The starting design is a 68-residue helical minibinder that lays its second and third helices against a YchJ family protein from Brevibacterium. Structures and outcomes here are all computed, so read every effect on binding as a prediction.

Target sequence: MTDSTARTPDKLASAQPAQDQTAQDQTASAPVPPASASQASAPCPCGGYPKGATYSQCCEPALTLTTWPPTAQQLMRSRYTAHVKGDEDHLFRTWHPKTRPARIDVGDGAEWIGLRVEAVSAGGVQDEEGVVEYRAAYREPDGSSGELHEVARFVRRARRWMYLGPAEVLG

Starting binder: QLSWEEYEEAARRLAREAGMERRFRVLAQMLEDEREEFESEEEYEADLAETFRQEVEILRRRLARQRQ

Folding the sequences together gives this model.
Amino acid sequence: MTDSTARTPDKLASAQPAQDQTAQDQTASAPVPPASASQASAPCPCGGYPKGATYSQCCEPALTLTTWPPTAQQLMRSRYTAHVKGDEDHLFRTWHPKTRPARIDVGDGAEWIGLRVEAVSAGGVQDEEGVVEYRAAYREPDGSSGELHEVARFVRRARRWMYLGPAEVLG
Amino acid sequence: QLSWEEYEEAARRLAREAGMERRFRVLAQMLEDEREEFESEEEYEADLAETFRQEVEILRRRLARQRQ
Repeated sequence: MTDSTARTPDKLASAQPAQDQTAQDQTASAPVPPASASQASAPCPCGGYPKGATYSQCCEPALTLTTWPPTAQQLMRSRYTAHVKGDEDHLFRTWHPKTRPARIDVGDGAEWIGLRVEAVSAGGVQDEEGVVEYRAAYREPDGSSGELHEVARFVRRARRWMYLGPAEVLG
Repeated sequence: QLSWEEYEEAARRLAREAGMERRFRVLAQMLEDEREEFESEEEYEADLAETFRQEVEILRRRLARQRQ
């Protein structure tokens, strides 16, 4: 049913070449410093949780392993931001081992340009499972736009939230 | 090919060279925390090997970019 040319949940997980994205794409090659002291205040790529939070307030602690996201939604947002930044290591580390692909491929040409969380079911600080429904907007190399829609499952493993995979019960 | 111990040592060495030692220690602790989640020692050790192998690859790429 959902096979097709449209982006699928796996594409978000397999995004950009790590080398290309981490070093050159969004930020890496930029002359680092000018804004570094104040660019910790840049808007979080995920839109922020709470809305409008900066990168340093939202996803940066997860990507730097300062703290592990305490809820499934926060983990999902950190994984989205990892795709934006080409952080293959974060995607690998937050993926449940039983469902993690043998290779995490970051790069299929699409540029992720926005995230909307549509619904959250469980996944709180005291839960063991959670589901986050979200839409991730992207732009193709030819300039056209599209949206990936995933109902994503998360489970707590050794007290840490992990991405398990899409909920294929929708059928 | 390499044992998980050999991959771990390689990753540790590369992390030191790249200035990423704190991150390596956090990763190693996470893997220790997950030991009980595997059904067998064989599965755990396979996951260790794959995880450290991936870390070696990531660190090699980071070091190559730092050199440039």

On the binder's helix 2, Val26 rests against target Leu65, Met30 against Trp68 and Arg160, and Glu37 against Arg157 and Ala158. On helix 3, Glu50, Thr51 and Gln54 gather around target Phe92, and Ile58 meets Asp89. Salt bridges join binder Arg23, Asp33, Glu39, Asp47 and Arg61 to target Asp89, Arg160, Lys98, Arg100 and Glu88, respectively. Binder Arg23 also sits near the like charge of target Arg93, as binder Glu55 does near target Asp89. This design is the current lead to begin with.

Predicted binding to the target after F38L: greatly reduced. Binder Phe38, in the loop after helix 2, only grazes target Pro97 and Arg157, yet with leucine the model finds no reliable placement. Such light contacts do not explain the loss; the ring may support the binder's own shape.

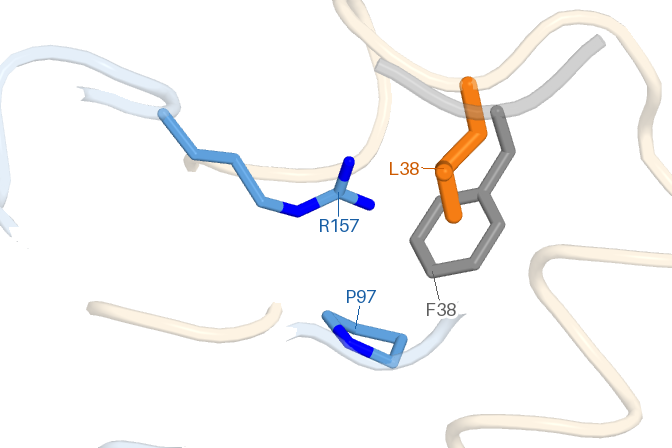
F38L on the earlier pose near target Pro97 and Arg157, with the old side chain gray, the new one orange and target residues blue. Here and below, any dashes link polar atoms that lie close in one sampled model; only those that persist from model to model count as bonds in the text.

E34F yields a binder expected to grip the target far less firmly than the current lead. Glu34, on helix 2, brushes target Arg157, Ala158 and Met162, and phenylalanine leaves the docking uncertain. An acid plausibly suits this arginine-bearing strand region better than a neutral ring does.

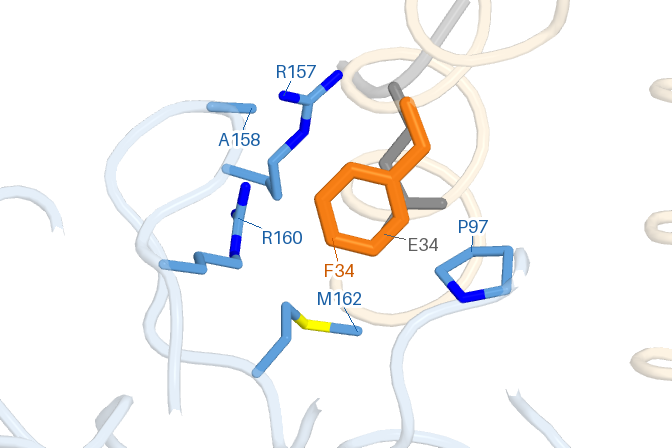
E34F beside target Pro97, Arg157, Ala158, Arg160 and Met162.

The model's output for R23N is impaired binding. Binder Arg23 pairs with target Asp89 despite the nearby Arg93. In a different pose, asparagine hydrogen-bonds to the Asp89 backbone and to Arg93, which it also lies against. The charge repulsion is gone, but the new bonds apparently do not make up for the lost salt bridge and the repositioning.

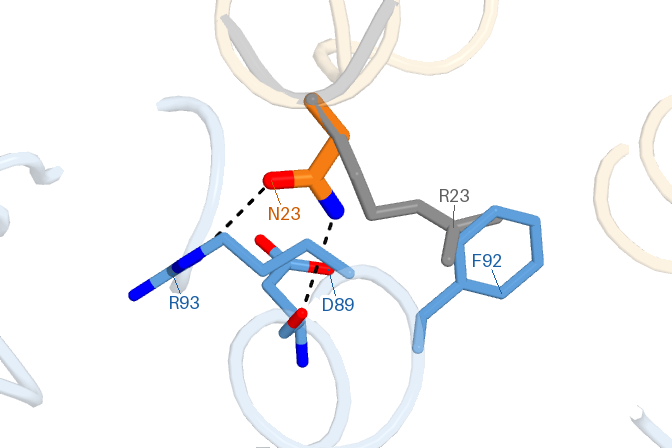
R23N with target Asp89, Phe92 and Arg93, the old binder overlaid on the new pose.

After E34M, predicted binding falls sharply. Glutamate's light contacts with target Arg157, Ala158 and Met162 give way to a complex the model cannot settle. Methionine is flexible and close to glutamate in length, which suggests that the missing carboxylate matters more than shape.

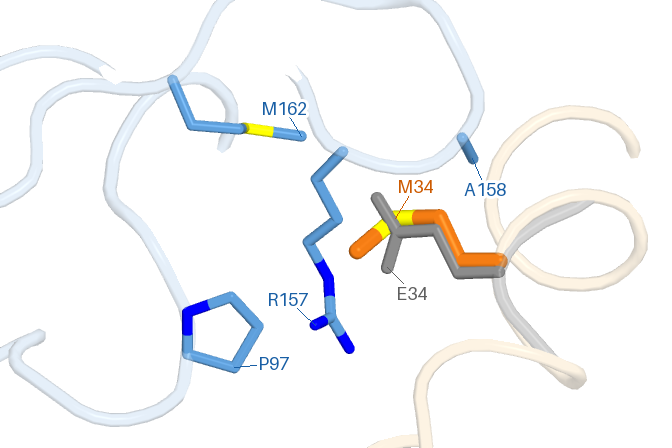
E34M on the earlier pose, near target Pro97, Arg157, Ala158 and Met162.

T51L gives a binder with a much weaker predicted hold than the current lead. Thr51, on helix 3, sits against target Phe92, and no dependable pose emerges with leucine. Although leucine usually suits an aromatic neighbor, this spot may have room only for a small side chain.

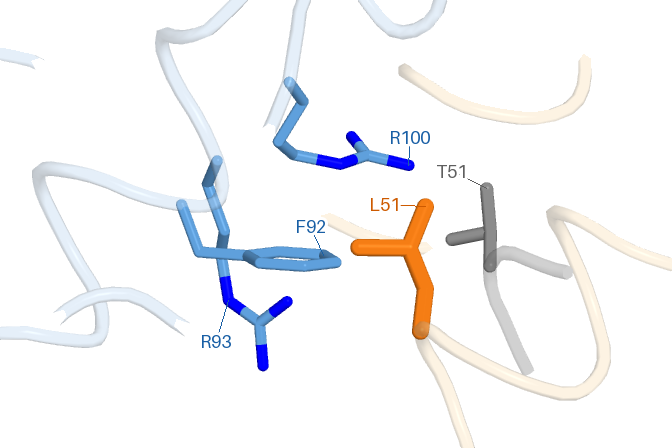
T51L beside target Phe92, Arg93 and Arg100.

For R61L, the model reports weaker binding. Binder Arg61 forms a salt bridge with target Glu88, whereas leucine keeps no consistent contact with the target. Losing both reach and positive charge is the likely cost.

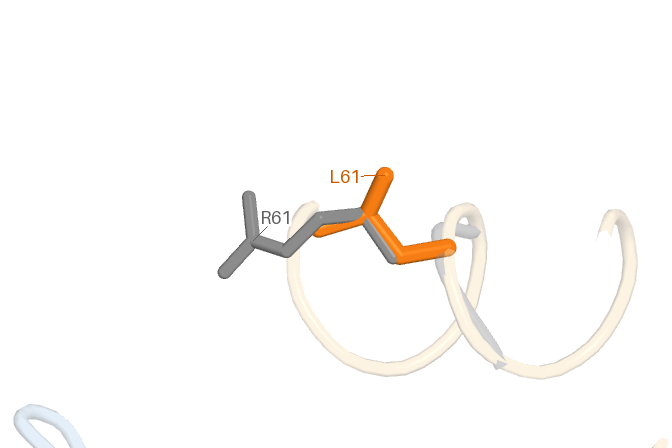
R61L with the old binder overlaid on the new pose and no target residue close enough to draw.

Predicted binding after E34A and E37D together: far lower. Binder Glu34 skims target Arg157, Ala158 and Met162, while Glu37 leans on Arg157 and Ala158. With both shortened and one charge removed, the binder has no trustworthy placement. This design cannot divide the blame between the edits.

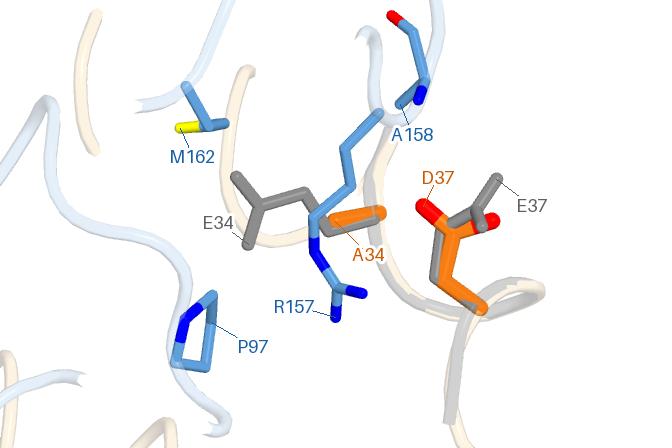
E34A and E37D on the earlier pose, near target Pro97, Arg157, Ala158 and Met162.

E50Y produces a binder predicted to grip less firmly than the current lead. Tyrosine touches target Phe92 as glutamate did, but the pose shifts. Binder Arg22, Arg23 and Leu27 gain contacts along target Thr64 to Thr66, while binder Asp47 loses its salt bridge to Arg100 and Gln54 leaves Phe92. The bulkier ring seems to trade helix 3 contacts for helix 2 contacts at a net loss.

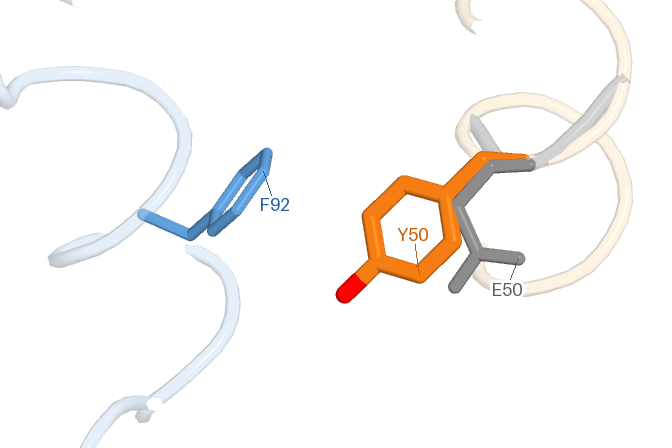
E50Y beside target Phe92, the old binder overlaid on the new pose.

Modeling V26I with D47E gives impaired binding. Binder Val26 rests against target Leu65, which the larger isoleucine scarcely reaches. Glutamate at binder position 47 keeps aspartate's salt bridge to target Arg100. The looser hydrophobic contact is a possible cause, but neither edit is tested alone.

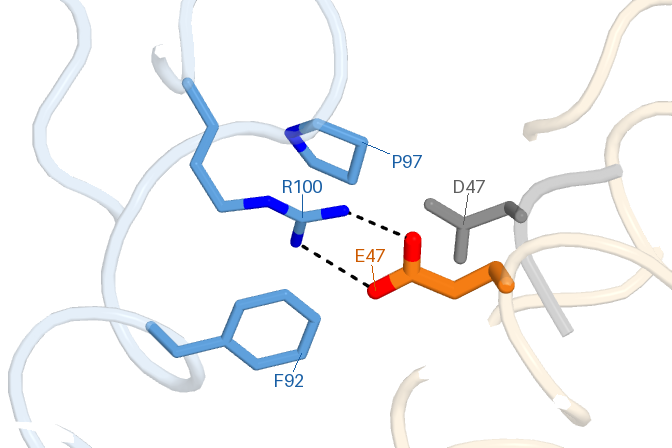
D47E beside target Phe92, Pro97 and Arg100.

Binding after D47Y is predicted to improve. The helix 3 residue gives up its salt bridge with target Arg100 and lies against Pro97 instead. Binder Arg22 gains hydrogen bonds to the backbone of target Thr64 and Leu65, and Arg23 to that of Leu63, while Glu50 leaves Phe92. Aromatic rings fit well against proline, and that fit, with the new backbone bonds, may be worth more than an exposed ion pair. D47Y is carried forward in the current lead.

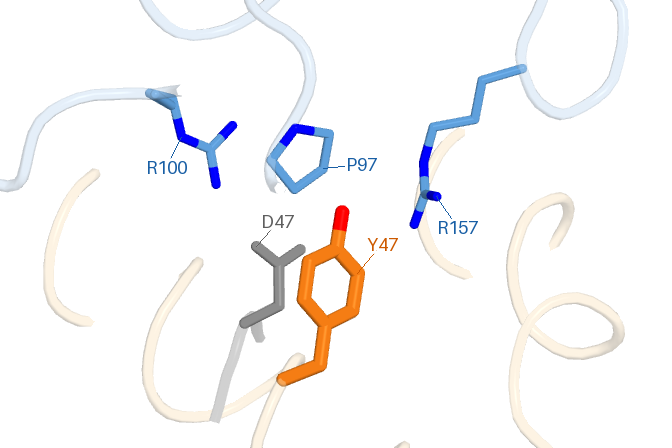
D47Y among target Pro97, Arg100 and Arg157.

E37D, now on its own, yields a binder expected to hold far less firmly than the current lead. Binder Glu37 lies against target Arg157, and with aspartate the placement becomes unreliable. The charge is unchanged and the side chain just one carbon shorter, so reach appears to matter.

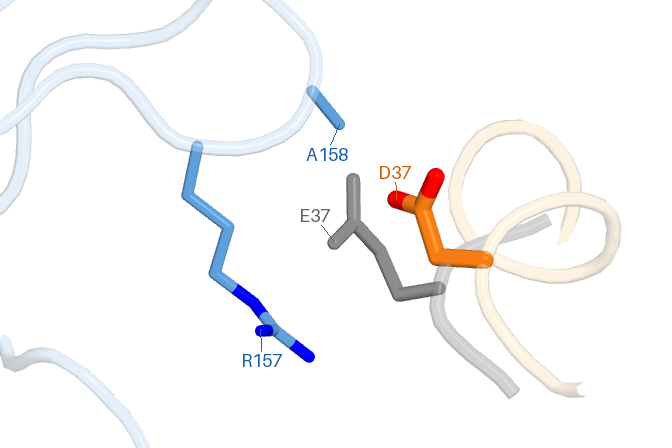
E37D on the earlier pose, near target Arg157 and Ala158.

The model's output for E37I is severely impaired binding. Isoleucine keeps glutamate's contact with target Arg157 and adds Lys98 and Met162, in a shifted pose. Binder Asp33 gains a salt bridge to target Arg159, Glu34 meets Met162 and Phe38 meets Pro97. However, binder Arg22 and Arg23 lose their hydrogen bonds to the backbone of target Leu63 to Leu65. Taken with E37D, this suggests that glutamate's length and charge together keep helix 2 seated.

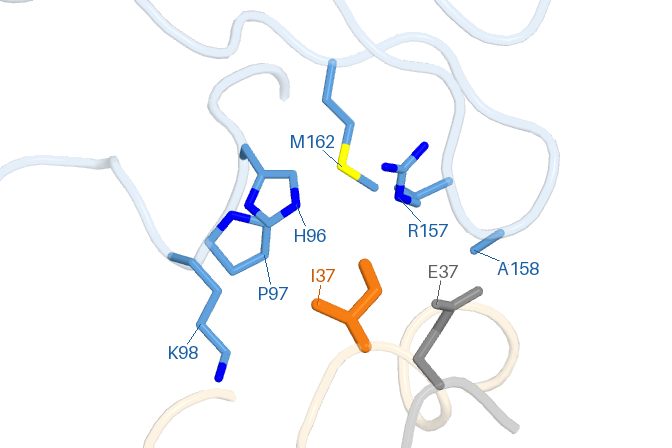
E37I among target His96, Pro97, Lys98, Arg157, Ala158 and Met162.

Predicted binding after E34F, this time alongside Tyr47: greatly reduced. In the current lead, binder Glu34 lies against target Arg157 and forms a salt bridge with it. Phenylalanine cannot make that pair, and the docking is again unresolved, in keeping with a need for the acid.

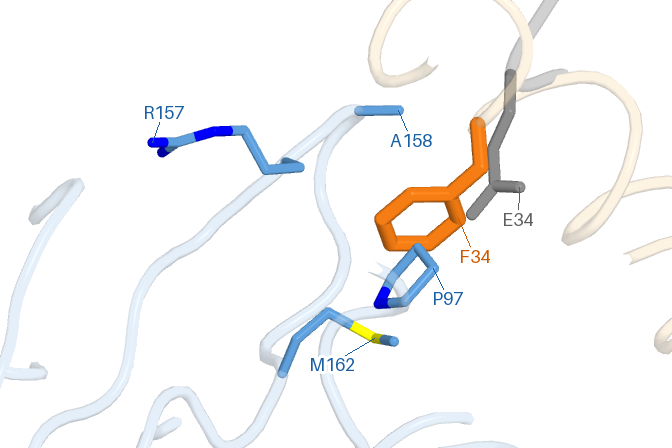
E34F beside target Pro97, Arg157, Ala158 and Met162.

M30Q gives a binder predicted to grip more firmly than the current lead. Met30, on helix 2, touches target Trp68, Arg93 and Arg160. Glutamine stays against Trp68 and Arg160 and hydrogen-bonds to the Arg93 backbone, while binder Leu27 gains contact with Arg93. The amide likely helps by adding a polar anchor at about the same length. M30Q is kept in the current lead.

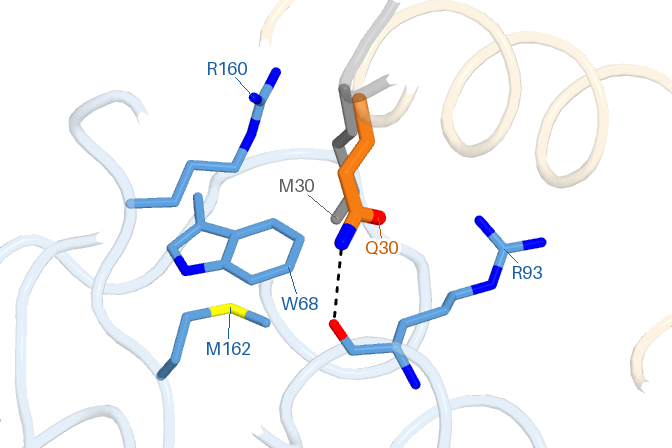
M30Q among target Trp68, Arg93, Arg160 and Met162.

For Q30N, the model reports much weaker binding. Binder Gln30 spans target Trp68, Arg160 and the Arg93 backbone, but asparagine yields no convincing pose. The same amide on a shorter stem probably cannot reach these partners.

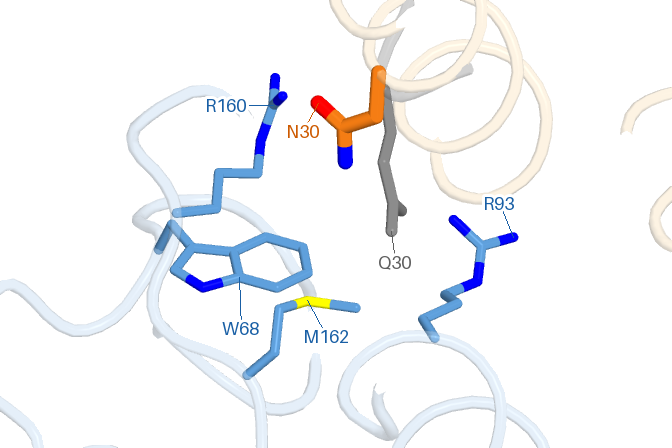
Q30N on the earlier pose, near target Trp68, Arg93, Arg160 and Met162.

After E34K and R61D together, predicted binding drops steeply. Binder Glu34 pairs with target Arg157, and binder Arg61 with Glu88, though it is also near Arg103. With both charges reversed, the model cannot place the binder with any assurance. Each edit would set a charge against its like, so either or both could be responsible.

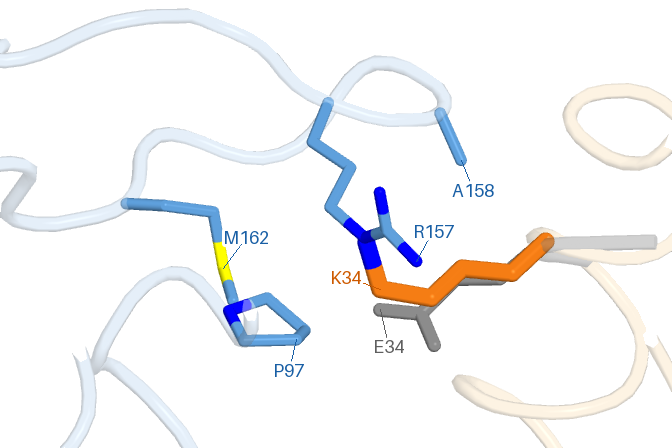
E34K on the earlier pose, near target Pro97, Arg157, Ala158 and Met162.

R23Q with E55Y yields a binder expected to hold more firmly than the current lead. Binder Arg23 touches target Leu65, bonds to the Leu63 backbone and pairs with Asp87 and Asp89, but is close to the positive Arg93. Glutamine gives up the Leu63 bond and both salt bridges, lies against Leu65 and Asp89, and keeps a backbone hydrogen bond with Arg93. Binder Glu55 pairs with target Arg93 but sits near the negative Asp89. Tyrosine hydrogen-bonds to Asp89 and rests against both it and Phe92, while binder Ile58 loses touch with Asp89.

Neutral polar residues may suit this patch of mixed charge, where each charged one met a repulsion as well as a partner. Neutrality alone did not help in R23N, however, and neither edit here can be credited separately. Both go forward in the current lead.

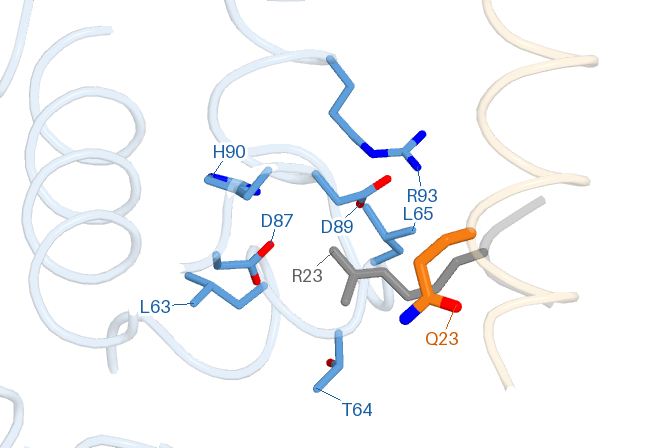
R23Q with target Leu63, Thr64, Leu65, Asp87, Asp89, His90 and Arg93.

Modeling V26A leaves binding about the same. Alanine still meets target Leu65, as valine did. Binder Leu27 gains contact with target Phe92, and binder Arg62 and Arg65 take over from Arg61 in pairing with Glu88. Binder Arg22 and Gln23 lose their backbone-mediated hydrogen bonds with target Leu65 and Arg93, respectively. The exchanges seem to cancel, and the current lead keeps valine.

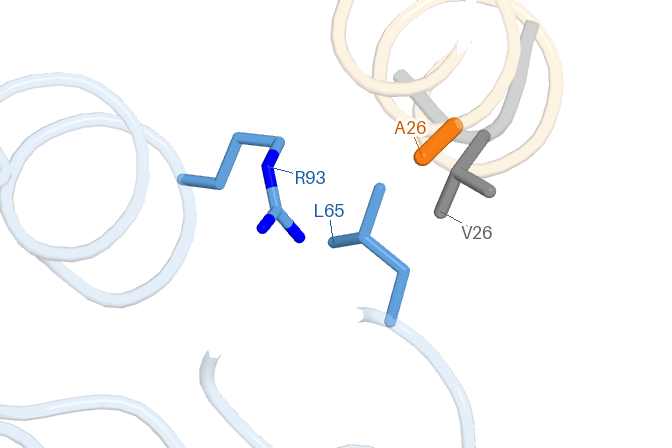
V26A beside target Leu65 and Arg93.

Predicted binding after Q54L: essentially unchanged. Leucine lies against target Phe92 just as binder Gln54 does, suggesting that the contact needs a side chain of this size more than an amide. The current lead keeps glutamine.

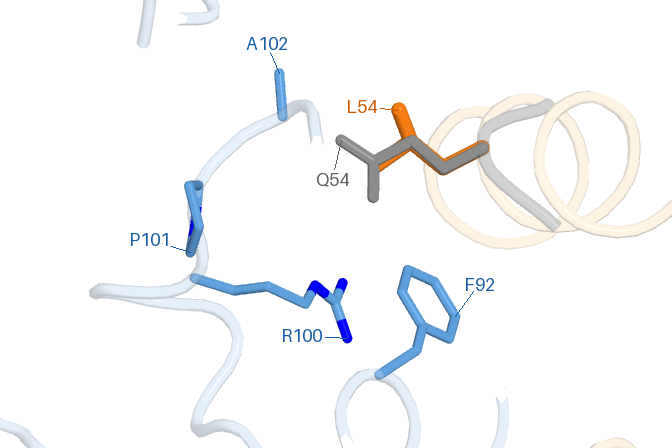
Q54L near target Phe92, Arg100, Pro101 and Ala102.

The best design overall carries R23Q, M30Q, D47Y and E55Y. It is predicted to bind far better than the start, and its interface is modeled with confidence.

Final binder: QLSWEEYEEAARRLAREAGMERQFRVLAQQLEDEREEFESEEEYEAYLAETFRQYVEILRRRLARQRQ

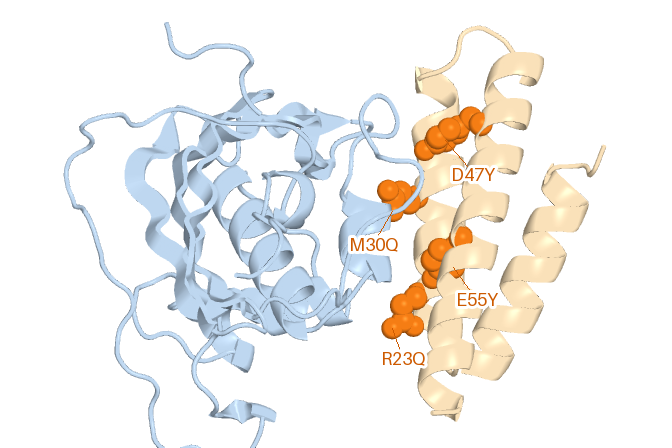
The final complex, with the target pale blue, the binder pale orange and side chains that differ from the start as orange spheres.

On the binder's helix 2, the predictions favor glutamates at 34 and 37 facing target Arg157, with Asp33 paired to Arg160. Position 30 does best with glutamine, long enough to touch target Trp68 and bond to the Arg93 backbone. Valine or alanine at binder position 26 serves target Leu65, and binder Arg22 holds the backbone there.

On helix 3, they favor tyrosine at 47 against target Pro97, the small Thr51 and either glutamine or leucine at 54 against Phe92, and an arginine within reach of Glu88. Around target Asp89 and Arg93, they favor the neutral binder pair Gln23 and Tyr55, tested only together.

The binder edits to avoid, by these predictions, are removing the acid at 34, shortening 30 or 37, placing isoleucine at 37 or asparagine at 23, and adding bulk at 50 or 51. Leucine is also a poor substitute for Arg61 or for Phe38, even though Phe38 hardly meets the target.